Side-chain requirements of a minibinder against UPF0301 protein CFH42_00158

The site on UPF0301 protein CFH42_00158, from unclassified Alphaproteobacteria, posed a mixed chemical problem. Its strands carried aliphatic and aromatic side chains, while neighbouring loops carried acidic ones, so a binder had to cover nonpolar surface while accommodating nearby charge. All structures and binding effects described here came from computation rather than measurement.

Target sequence: MYNEKNHSYLDGQLLIATPSMTDPRFEKAVILVCVHNAEGAMGIIINKLFADIDFKKLISELNITSTEHTGKLDIHFGGPVEIGYGFVLHSKETIFEGSLPINDQISLNTSIDMIRMLATGNGPENALLALGYAGWGAGQLEEELIQNSWLHAPYDKTLVFCADIKDKWHAALSSIGVELSTLSDSIGRA

Starting 64-residue binder: DRVEAMVIEAFPGGVEGYVVDLTREELEELLRELRRKVERDVERVLVIIRDEDGNLDLKVFERR

Here is the predicted structure of the unmutated complex.
């Protein structure tokens, strides 16, 4: 008996935390889902920054020589798992060795060479540096979706790479027809 | 048939990661090795696997 079971796995899509989200680490989070299957999920928060880490300190700890124009790259809080380990999300218009394609539009890289290229202005034009990741065990993301802790939205390159951090949550909601004022008015129904 | 695998190994001294291109047979051998490492000196392994069709798979090994 084969049944797709409506496997609505969310690889390459966005998760949008709703007001029902009770974990403060994910309050108003927008997450790019890198992989989602029956064994669990992994994703990167794209709209939260580390307050106490700057790129200059990071590349110094890695013994990377930077150029004058590269000292101000934002470092995202990608999630609570392996919080000191770096990932770069980047668009596939740029092909880099050591990147793993997530879908036909984005790739994930974890090499120091990518960090080095970002430090010298030679990295991809569309890139997002994150430390740590969000993880879900088997069935966990599906349960959180059923409990309305998350909405999901299609990938949007401009939202992921170009929108201001403070605007990403609202932009993601708008992309699926949800307005912030409507959420405030319907908080108990969301 | 070939796959790409991104492997993230977390151990007490740090975290290391790499991407490799493997056959299915080589992948199965790698996964067995990583499971053994978690029994000894690695605390967590995350593996993201992409096949030739672009389908993604996830394996997570953790030491209790």
């Amino acid at each position: 008996m084969y049944n797709e079971k409506n496997h609505s796995y969310l690889d390459g899509q966005l998760l949008i935390a709703t007001p029902s989200m009770t974990d403060p680490r994910f309050e108003k989070a927008v997450i790019l889902v890198c992989v989602h299957n029956a064994e669990g999920a992994m994703g990167i928060i794209i709209n939260k920054l580390f307050a106490d880490i700057d790129f200059k300190k990071l590349i110094s700890e890695l013994n990377i020589t930077s150029t004058e124009h590269t000292g101000k790259l934002d470092i995202h809080f990608g999630g609570p798992v392996e919080i000191g380990y770096g990932f770069v999300l980047h668009s596939k218009e740029t092909i880099f060795e050591g990147s793993l394609p997530i879908n036909d539009q984005i790739s994930l890289n974890t090499s120091i060479d990518m960090i080095r290229m970002l430090a010298t202005g030679n990295g991809p034009e569309n890139a997002l540096l994150a430390l740590g990741y969000a993880g879900w065990g088997a069935g966990q993301l599906e349960e959180e979706l059923i409990q309305n802790s998350w909405l999901h939205a299609p990938y949007d390159k401009t939202l992921v790479f170009c929108a201001d951090i403070k605007d990403k949550w609202h932009a993601a909601l708008s992309s699926i027809g949800v307005e912030l004022s409507t959420l405030s008015d319907s908080i108990g129904r969301a | 048939d070939r796959v790409e695998a991104m492997v993230i190994e977390a151990f007490p001294g740090g975290v290391e990661g790499y991407v490799v291109d493997l056959t299915r047979e080589e992948l199965e051998e790698l996964l067995r090795e990583l499971r053994r490492k978690v029994e000894r000196d690695v605390e967590r392994v995350l593996v993201i696997i992409r096949d030739e069709d672009g389908n993604l798979d996830l394996k997570v090994f953790e030491r209790r």

The starting design met the target with four strands and served as the initial baseline. Each candidate was made from the baseline, the best design up to that point, and compared with it. All mutations refer to the binder.

The first candidate carried V42A, in a loop where the valine made no steady contact with the target. Its predicted affinity stood above that of the baseline, and the mutation was kept. Ala42 made no steady contact either, so the interface did not explain the gain.

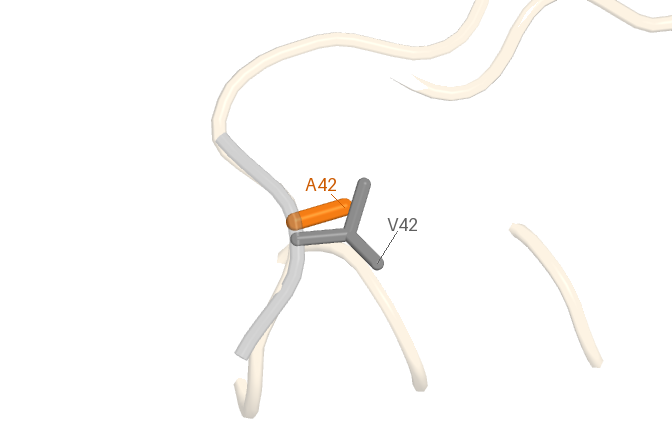
V42A, with no target residue near enough to draw; close-ups show old side chains in gray, new ones in orange and target residues in blue. Each close-up shows one of several predicted models, with close polar atoms joined by dashes; the text follows the consensus of the predictions, so the two can differ.

L56K replaced a strand 4 leucine that lay against target Val35 and Ile102. The variant showed a large loss in predicted affinity and was dropped. Lys56 kept Val35, formed a salt bridge with target Asp11 and made hydrogen bonds involving target Asn37 and the Ile102 backbone. However, its nonpolar contact with Ile102 disappeared, as did that of binder Glu4 with target Leu100. In this setting the polar bonds may not have repaid the lost packing.

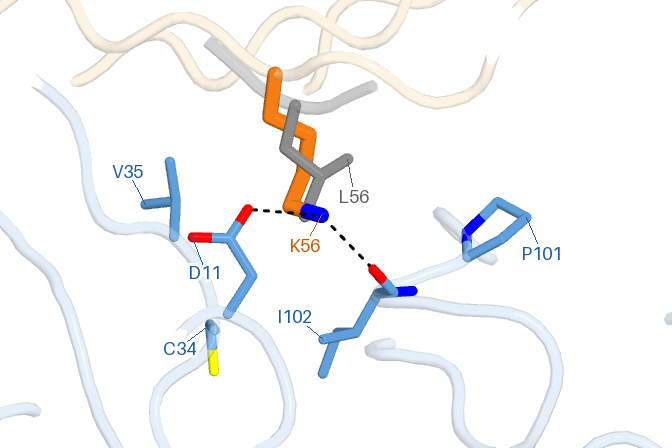
L56K with target Asp11, Val35 and Ile102.

R50H was examined next. Arg50, in strand 3, rested on target Leu100 and Pro101, close to the like charge of target Lys92. Predicted binding was diminished, and the arginine stayed. His50 kept both nonpolar contacts and avoided the charge pairing, while binder Leu56 gained target Asp11 and binder Glu4 lost target Leu100. Easing the repulsion was apparently not sufficient in itself.

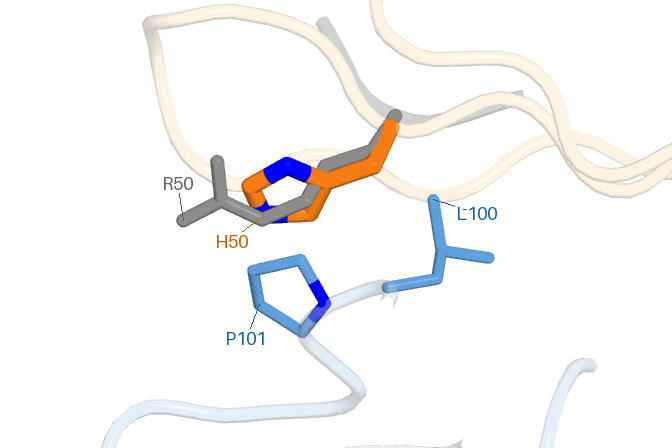
R50H with target Leu100 and Pro101.

I8Y changed a strand 1 isoleucine nestled against target Tyr85, Phe87 and Thr110. With it, the binder was predicted to grip the target far less well, and it was discarded. No reliable binding arrangement emerged, so new contacts could not be assigned. A phenol ring may have been too bulky for a space suited to a compact, branched side chain.

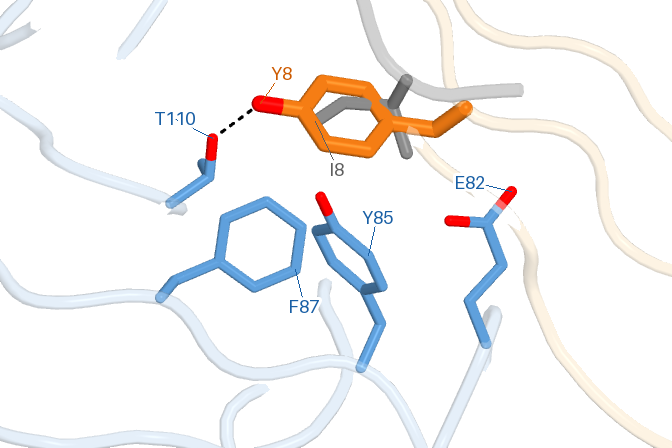
I8Y with target Tyr85, Phe87 and Thr110.

The next candidate combined I48V and R50V in strand 3 with D57N and K59L in strand 4. Ile48 had touched target Val35 and Leu100, and Arg50 target Leu100 and Pro101; Asp57 had hydrogen-bonded to target Asn37, and Lys59 had formed a salt bridge with target Glu39. The prediction pointed to a large loss in affinity, and the set was rejected. The binder could not be placed with confidence. Shorter side chains and removal of the salt bridge were plausible causes, but no mutation could be singled out.

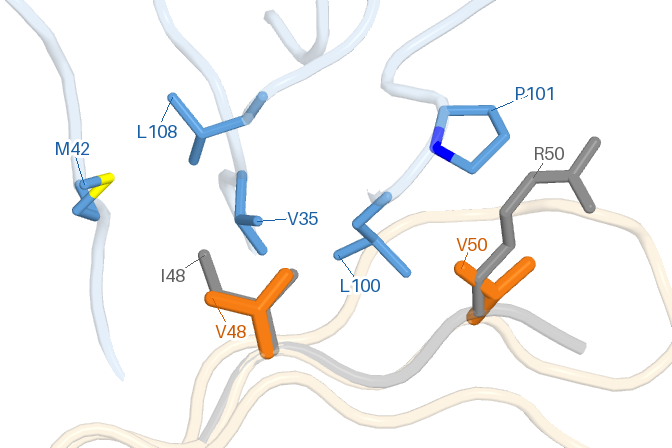
I48V and R50V, overlaid on the baseline's pose, with target Val35, Leu100 and Pro101.

L46I altered a strand 3 leucine in contact with target Met42 and Tyr133. With it introduced, predicted affinity fell sharply, and the baseline was unchanged. Ile46 retained only Tyr133, while binder Glu4 and Ile8 lost target Leu100 and Thr110, respectively. Since the two residues are isomers, shape was the likely cause: branching next to the backbone seemed to leave Met42 out of reach.

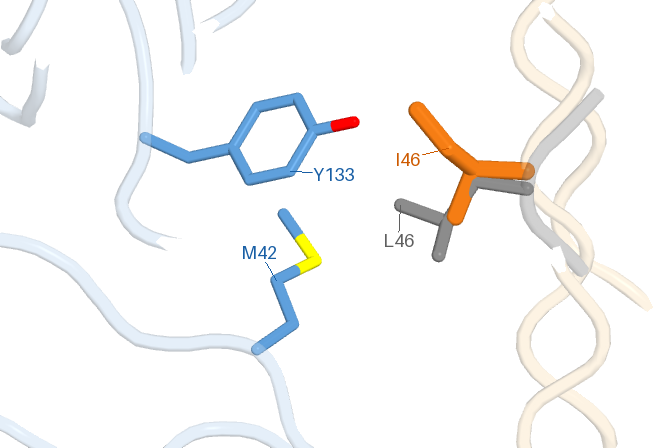
L46I with target Met42 and Tyr133.

I8M returned to the isoleucine beside target Tyr85, Phe87 and Thr110. Predicted affinity stood far below that of the baseline, and Ile8 was retained. The modelled complex was too uncertain to yield contacts. Together with the tyrosine result, this suggested that the position needed isoleucine's compact shape and not merely a hydrophobic residue.

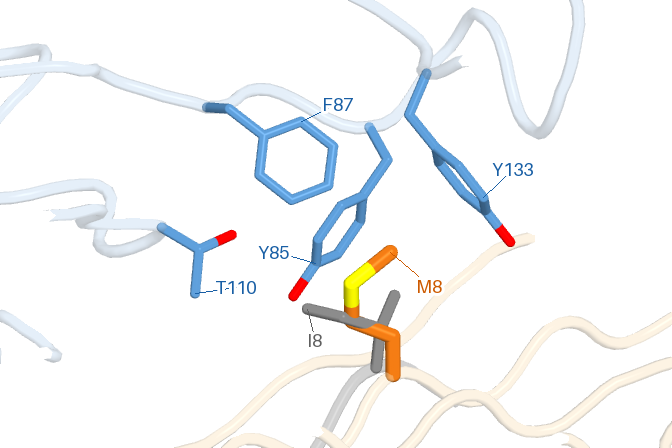
I8M with target Tyr85, Phe87 and Thr110.

L46M again replaced the leucine touching target Met42 and Tyr133. This variant gave a gain in predicted affinity and became the baseline, alongside V42A. Met46 contacted the same partners. Its longer, unbranched chain may have fitted between them more comfortably, consistent with the poor showing of isoleucine.

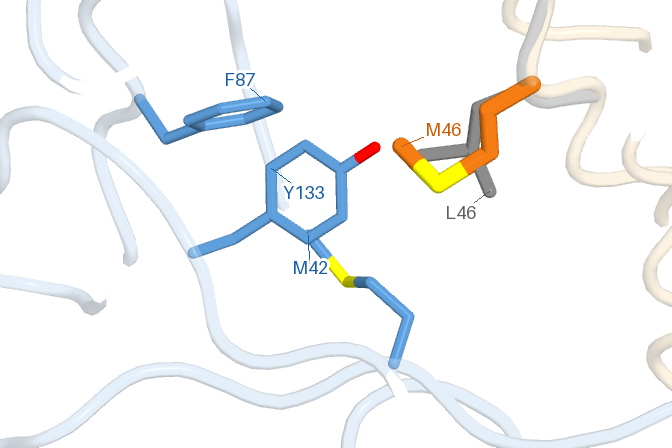
L46M with target Met42, Phe87 and Tyr133.

L56K was then examined in the Met46 background, where Leu56 still met target Val35 and Ile102. Predicted binding was greatly diminished, and the mutation was not kept. Lys56 again touched Val35, paired with target Asp11 and hydrogen-bonded to the Ile102 backbone, and again lacked the nonpolar contact with Ile102. The repetition supported the inference that this packing mattered.

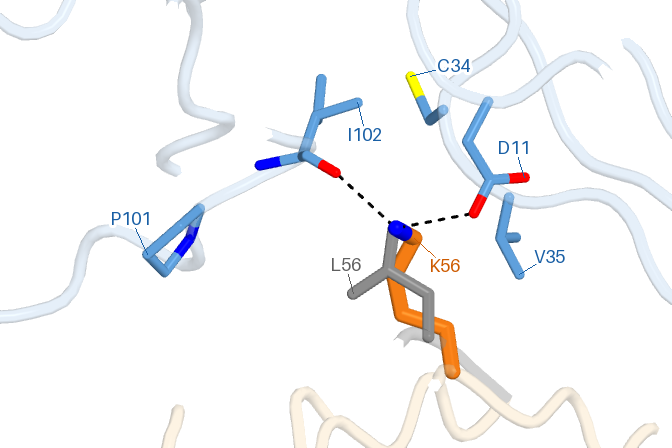
L56K with target Asp11, Val35 and Ile102.

Another candidate joined E4I and A10S in strand 1 with M46L and N55D. Glu4 had touched target Leu100, Ala10 target Glu82, and Met46 target Met42 and Tyr133; Asn55, in strand 4, had no steady partner. This binder was expected to hold the target much more weakly and was set aside. Ser10 hydrogen-bonded to Glu82, binder Leu58 gained a backbone hydrogen bond to target Asn37, and binder Leu56 reached target Asp11. However, Ile4 only grazed Leu100 and Pro101, Leu46 lost Met42, binder Arg50 lost Leu100, and Asp55 remained unengaged. Reversing the favourable L46M probably contributed, although the effects could not be separated.

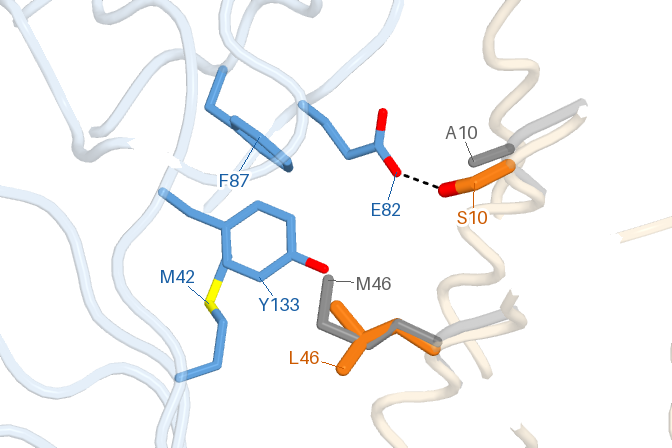
M46L and A10S with target Met42, Glu82 and Tyr133.

L56V shortened the leucine lying against target Val35 and Ile102. The computed result indicated a large loss in affinity, so it was not adopted. No dependable placement of the binder was found. Valine may have been too short to span the two target side chains.

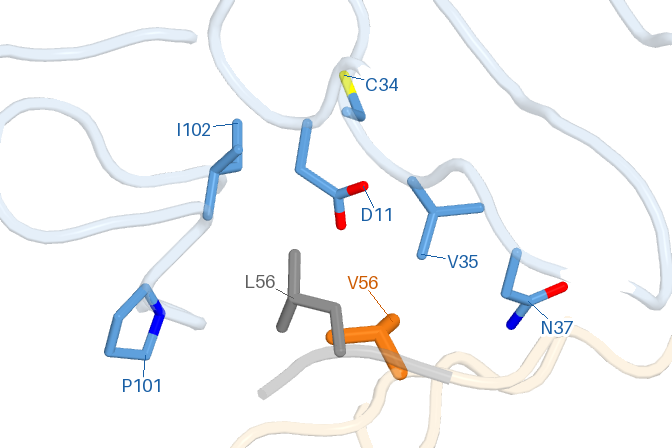
L56V with target Val35 and Ile102.

E4V replaced the strand 1 glutamate that leaned on target Leu100. With it introduced, predicted affinity held about steady, and the baseline was kept. Val4 made the same contact, and binder Arg50 no longer lay close to target Lys92. The glutamate's charge therefore appeared to contribute little.

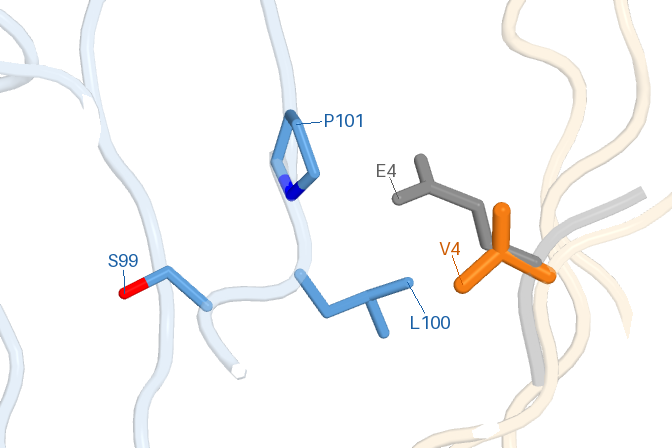
E4V with target Ser99, Leu100 and Pro101.

V15L enlarged a strand 2 valine that sat against target Glu82 and Tyr85. Predicted affinity stood far below that of the baseline, and the valine stayed. Leu15 kept both partners and added target Gly84, so the contacts alone did not explain the loss. The larger residue may have disturbed this strand, where binder Gly17 made a backbone hydrogen bond to Tyr85.

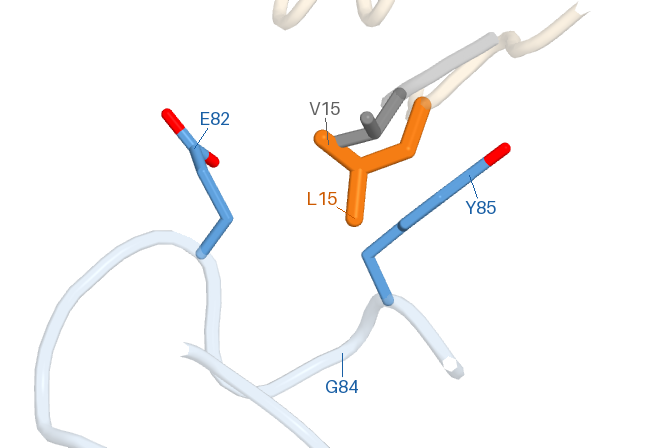
V15L with target Glu82, Gly84 and Tyr85.

E4L, G13S, R50A and L56K were introduced together. Glu4 had contacted target Leu100, and Gly13, in a loop, had no steady partner. Arg50 had rested on target Leu100 and Pro101, hydrogen-bonding to the Pro101 backbone near target Lys92, and Leu56 had met target Val35 and Ile102. The variant gave a gain in predicted affinity, and all four mutations entered the baseline.

Leu4 only brushed target Ser99, Leu100 and Pro101, and Ser13 remained unengaged. Ala50 kept Leu100 and Pro101, shedding both the hydrogen bond and the like-charge pairing. Lys56 formed its salt bridge to target Asp11 and its hydrogen bond to the Ile102 backbone, but this time also lay against both Val35 and Ile102. The smaller residue at position 50 may have let lysine settle so that it gained polar bonds without sacrificing packing. No single mutation could be credited, particularly as L56K alone had twice been unfavourable.

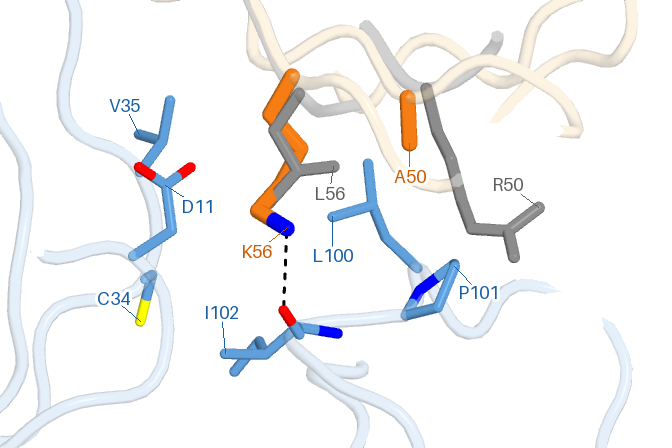
L56K and R50A with target Asp11, Val35, Leu100, Pro101 and Ile102.

M6E, E16D, L58K and K59I were next examined as a set. Met6, in strand 1, had touched target Leu100, Leu108, Asn109 and Thr110, while Glu16, in strand 2, had skimmed target Tyr85. In strand 4, Leu58 had covered target Val35, Gly40 and Ala41, and Lys59 had paired with target Glu39. Predicted binding was greatly diminished, and none was retained. The binder's position became uncertain. Placing charges in two largely nonpolar contacts while removing a salt bridge was a likely explanation, though the individual costs were unknown.

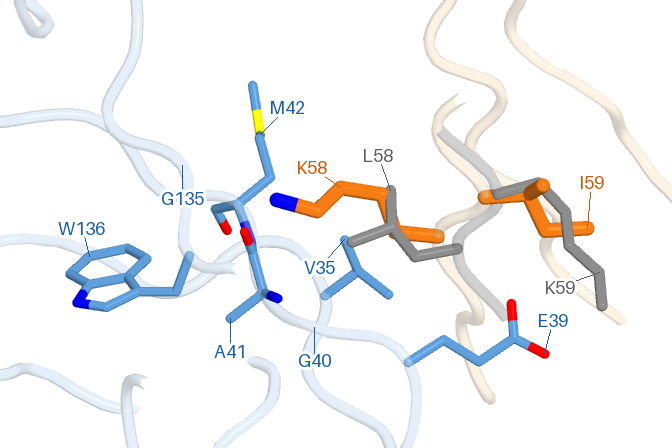
L58K and K59I, overlaid on the baseline's pose, with target Val35, Glu39, Gly40 and Ala41.

K56W replaced the lysine that engaged target Asp11, Val35 and Ile102. With it, the binder was predicted to grip far less well, and the lysine remained. No trustworthy complex was obtained. Tryptophan could not form the salt bridge, and its broad ring probably fitted poorly where slimmer chains had been accommodated.

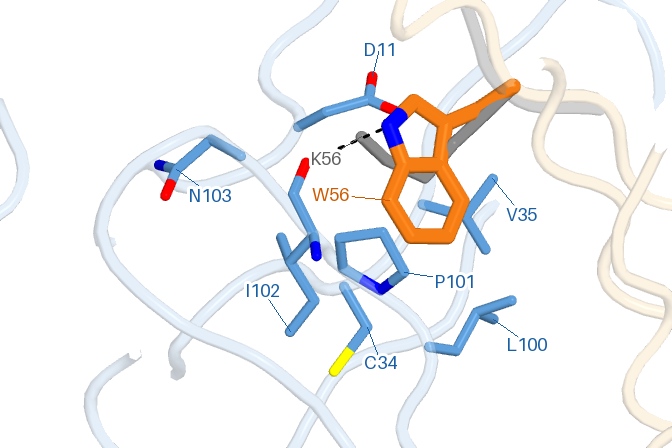
K56W with target Asp11, Val35 and Ile102.

The best design overall carried E4L, G13S, V42A, L46M, R50A and K56 in place of Leu56 (L56K). Its predicted affinity was far above that of the starting binder, and its interface was modelled with confidence.

Final binder sequence: DRVLAMVIEAFPSGVEGYVVDLTREELEELLRELRRKVERDAERVMVIIADEDGNKDLKVFERR

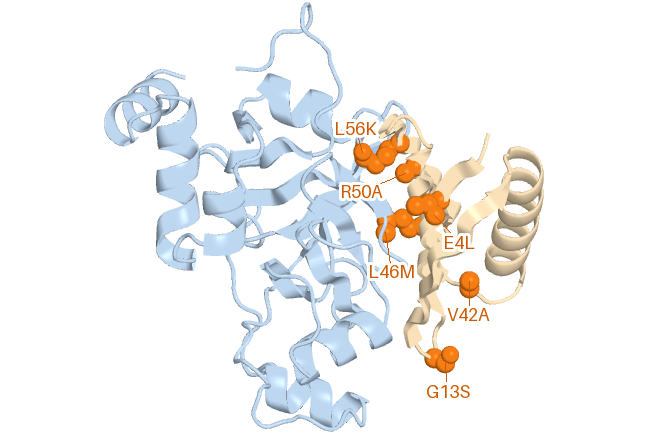
The final complex, with the target in pale blue, the binder in pale orange and side chains differing from the start as orange spheres.

Overall, the predictions favoured closely fitted nonpolar side chains: binder Ile8 against target Tyr85 and Phe87, Val15 against target Glu82 and Tyr85, and Met46 against target Met42 and Tyr133. Binder Met6, Ile48 and Leu58 covered the surface around target Leu100, Met42 and Val35, although they were changed only in groups. Position 56 needed a chain reaching both target Val35 and Ile102, either leucine or, in the company of Leu4, Ser13 and Ala50, a lysine that also paired with target Asp11. Binder Arg44 and Lys59 supplied salt bridges to target Glu82 and Glu39, and binder Gly17 and Asp57 hydrogen-bonded to target Tyr85 and Asn37. Position 4 appeared more tolerant. The predictions disfavoured longer or bulkier residues at 8 and 15, isoleucine at 46, histidine at 50, valine or tryptophan at 56, and new polar bonds gained at the expense of nonpolar contact.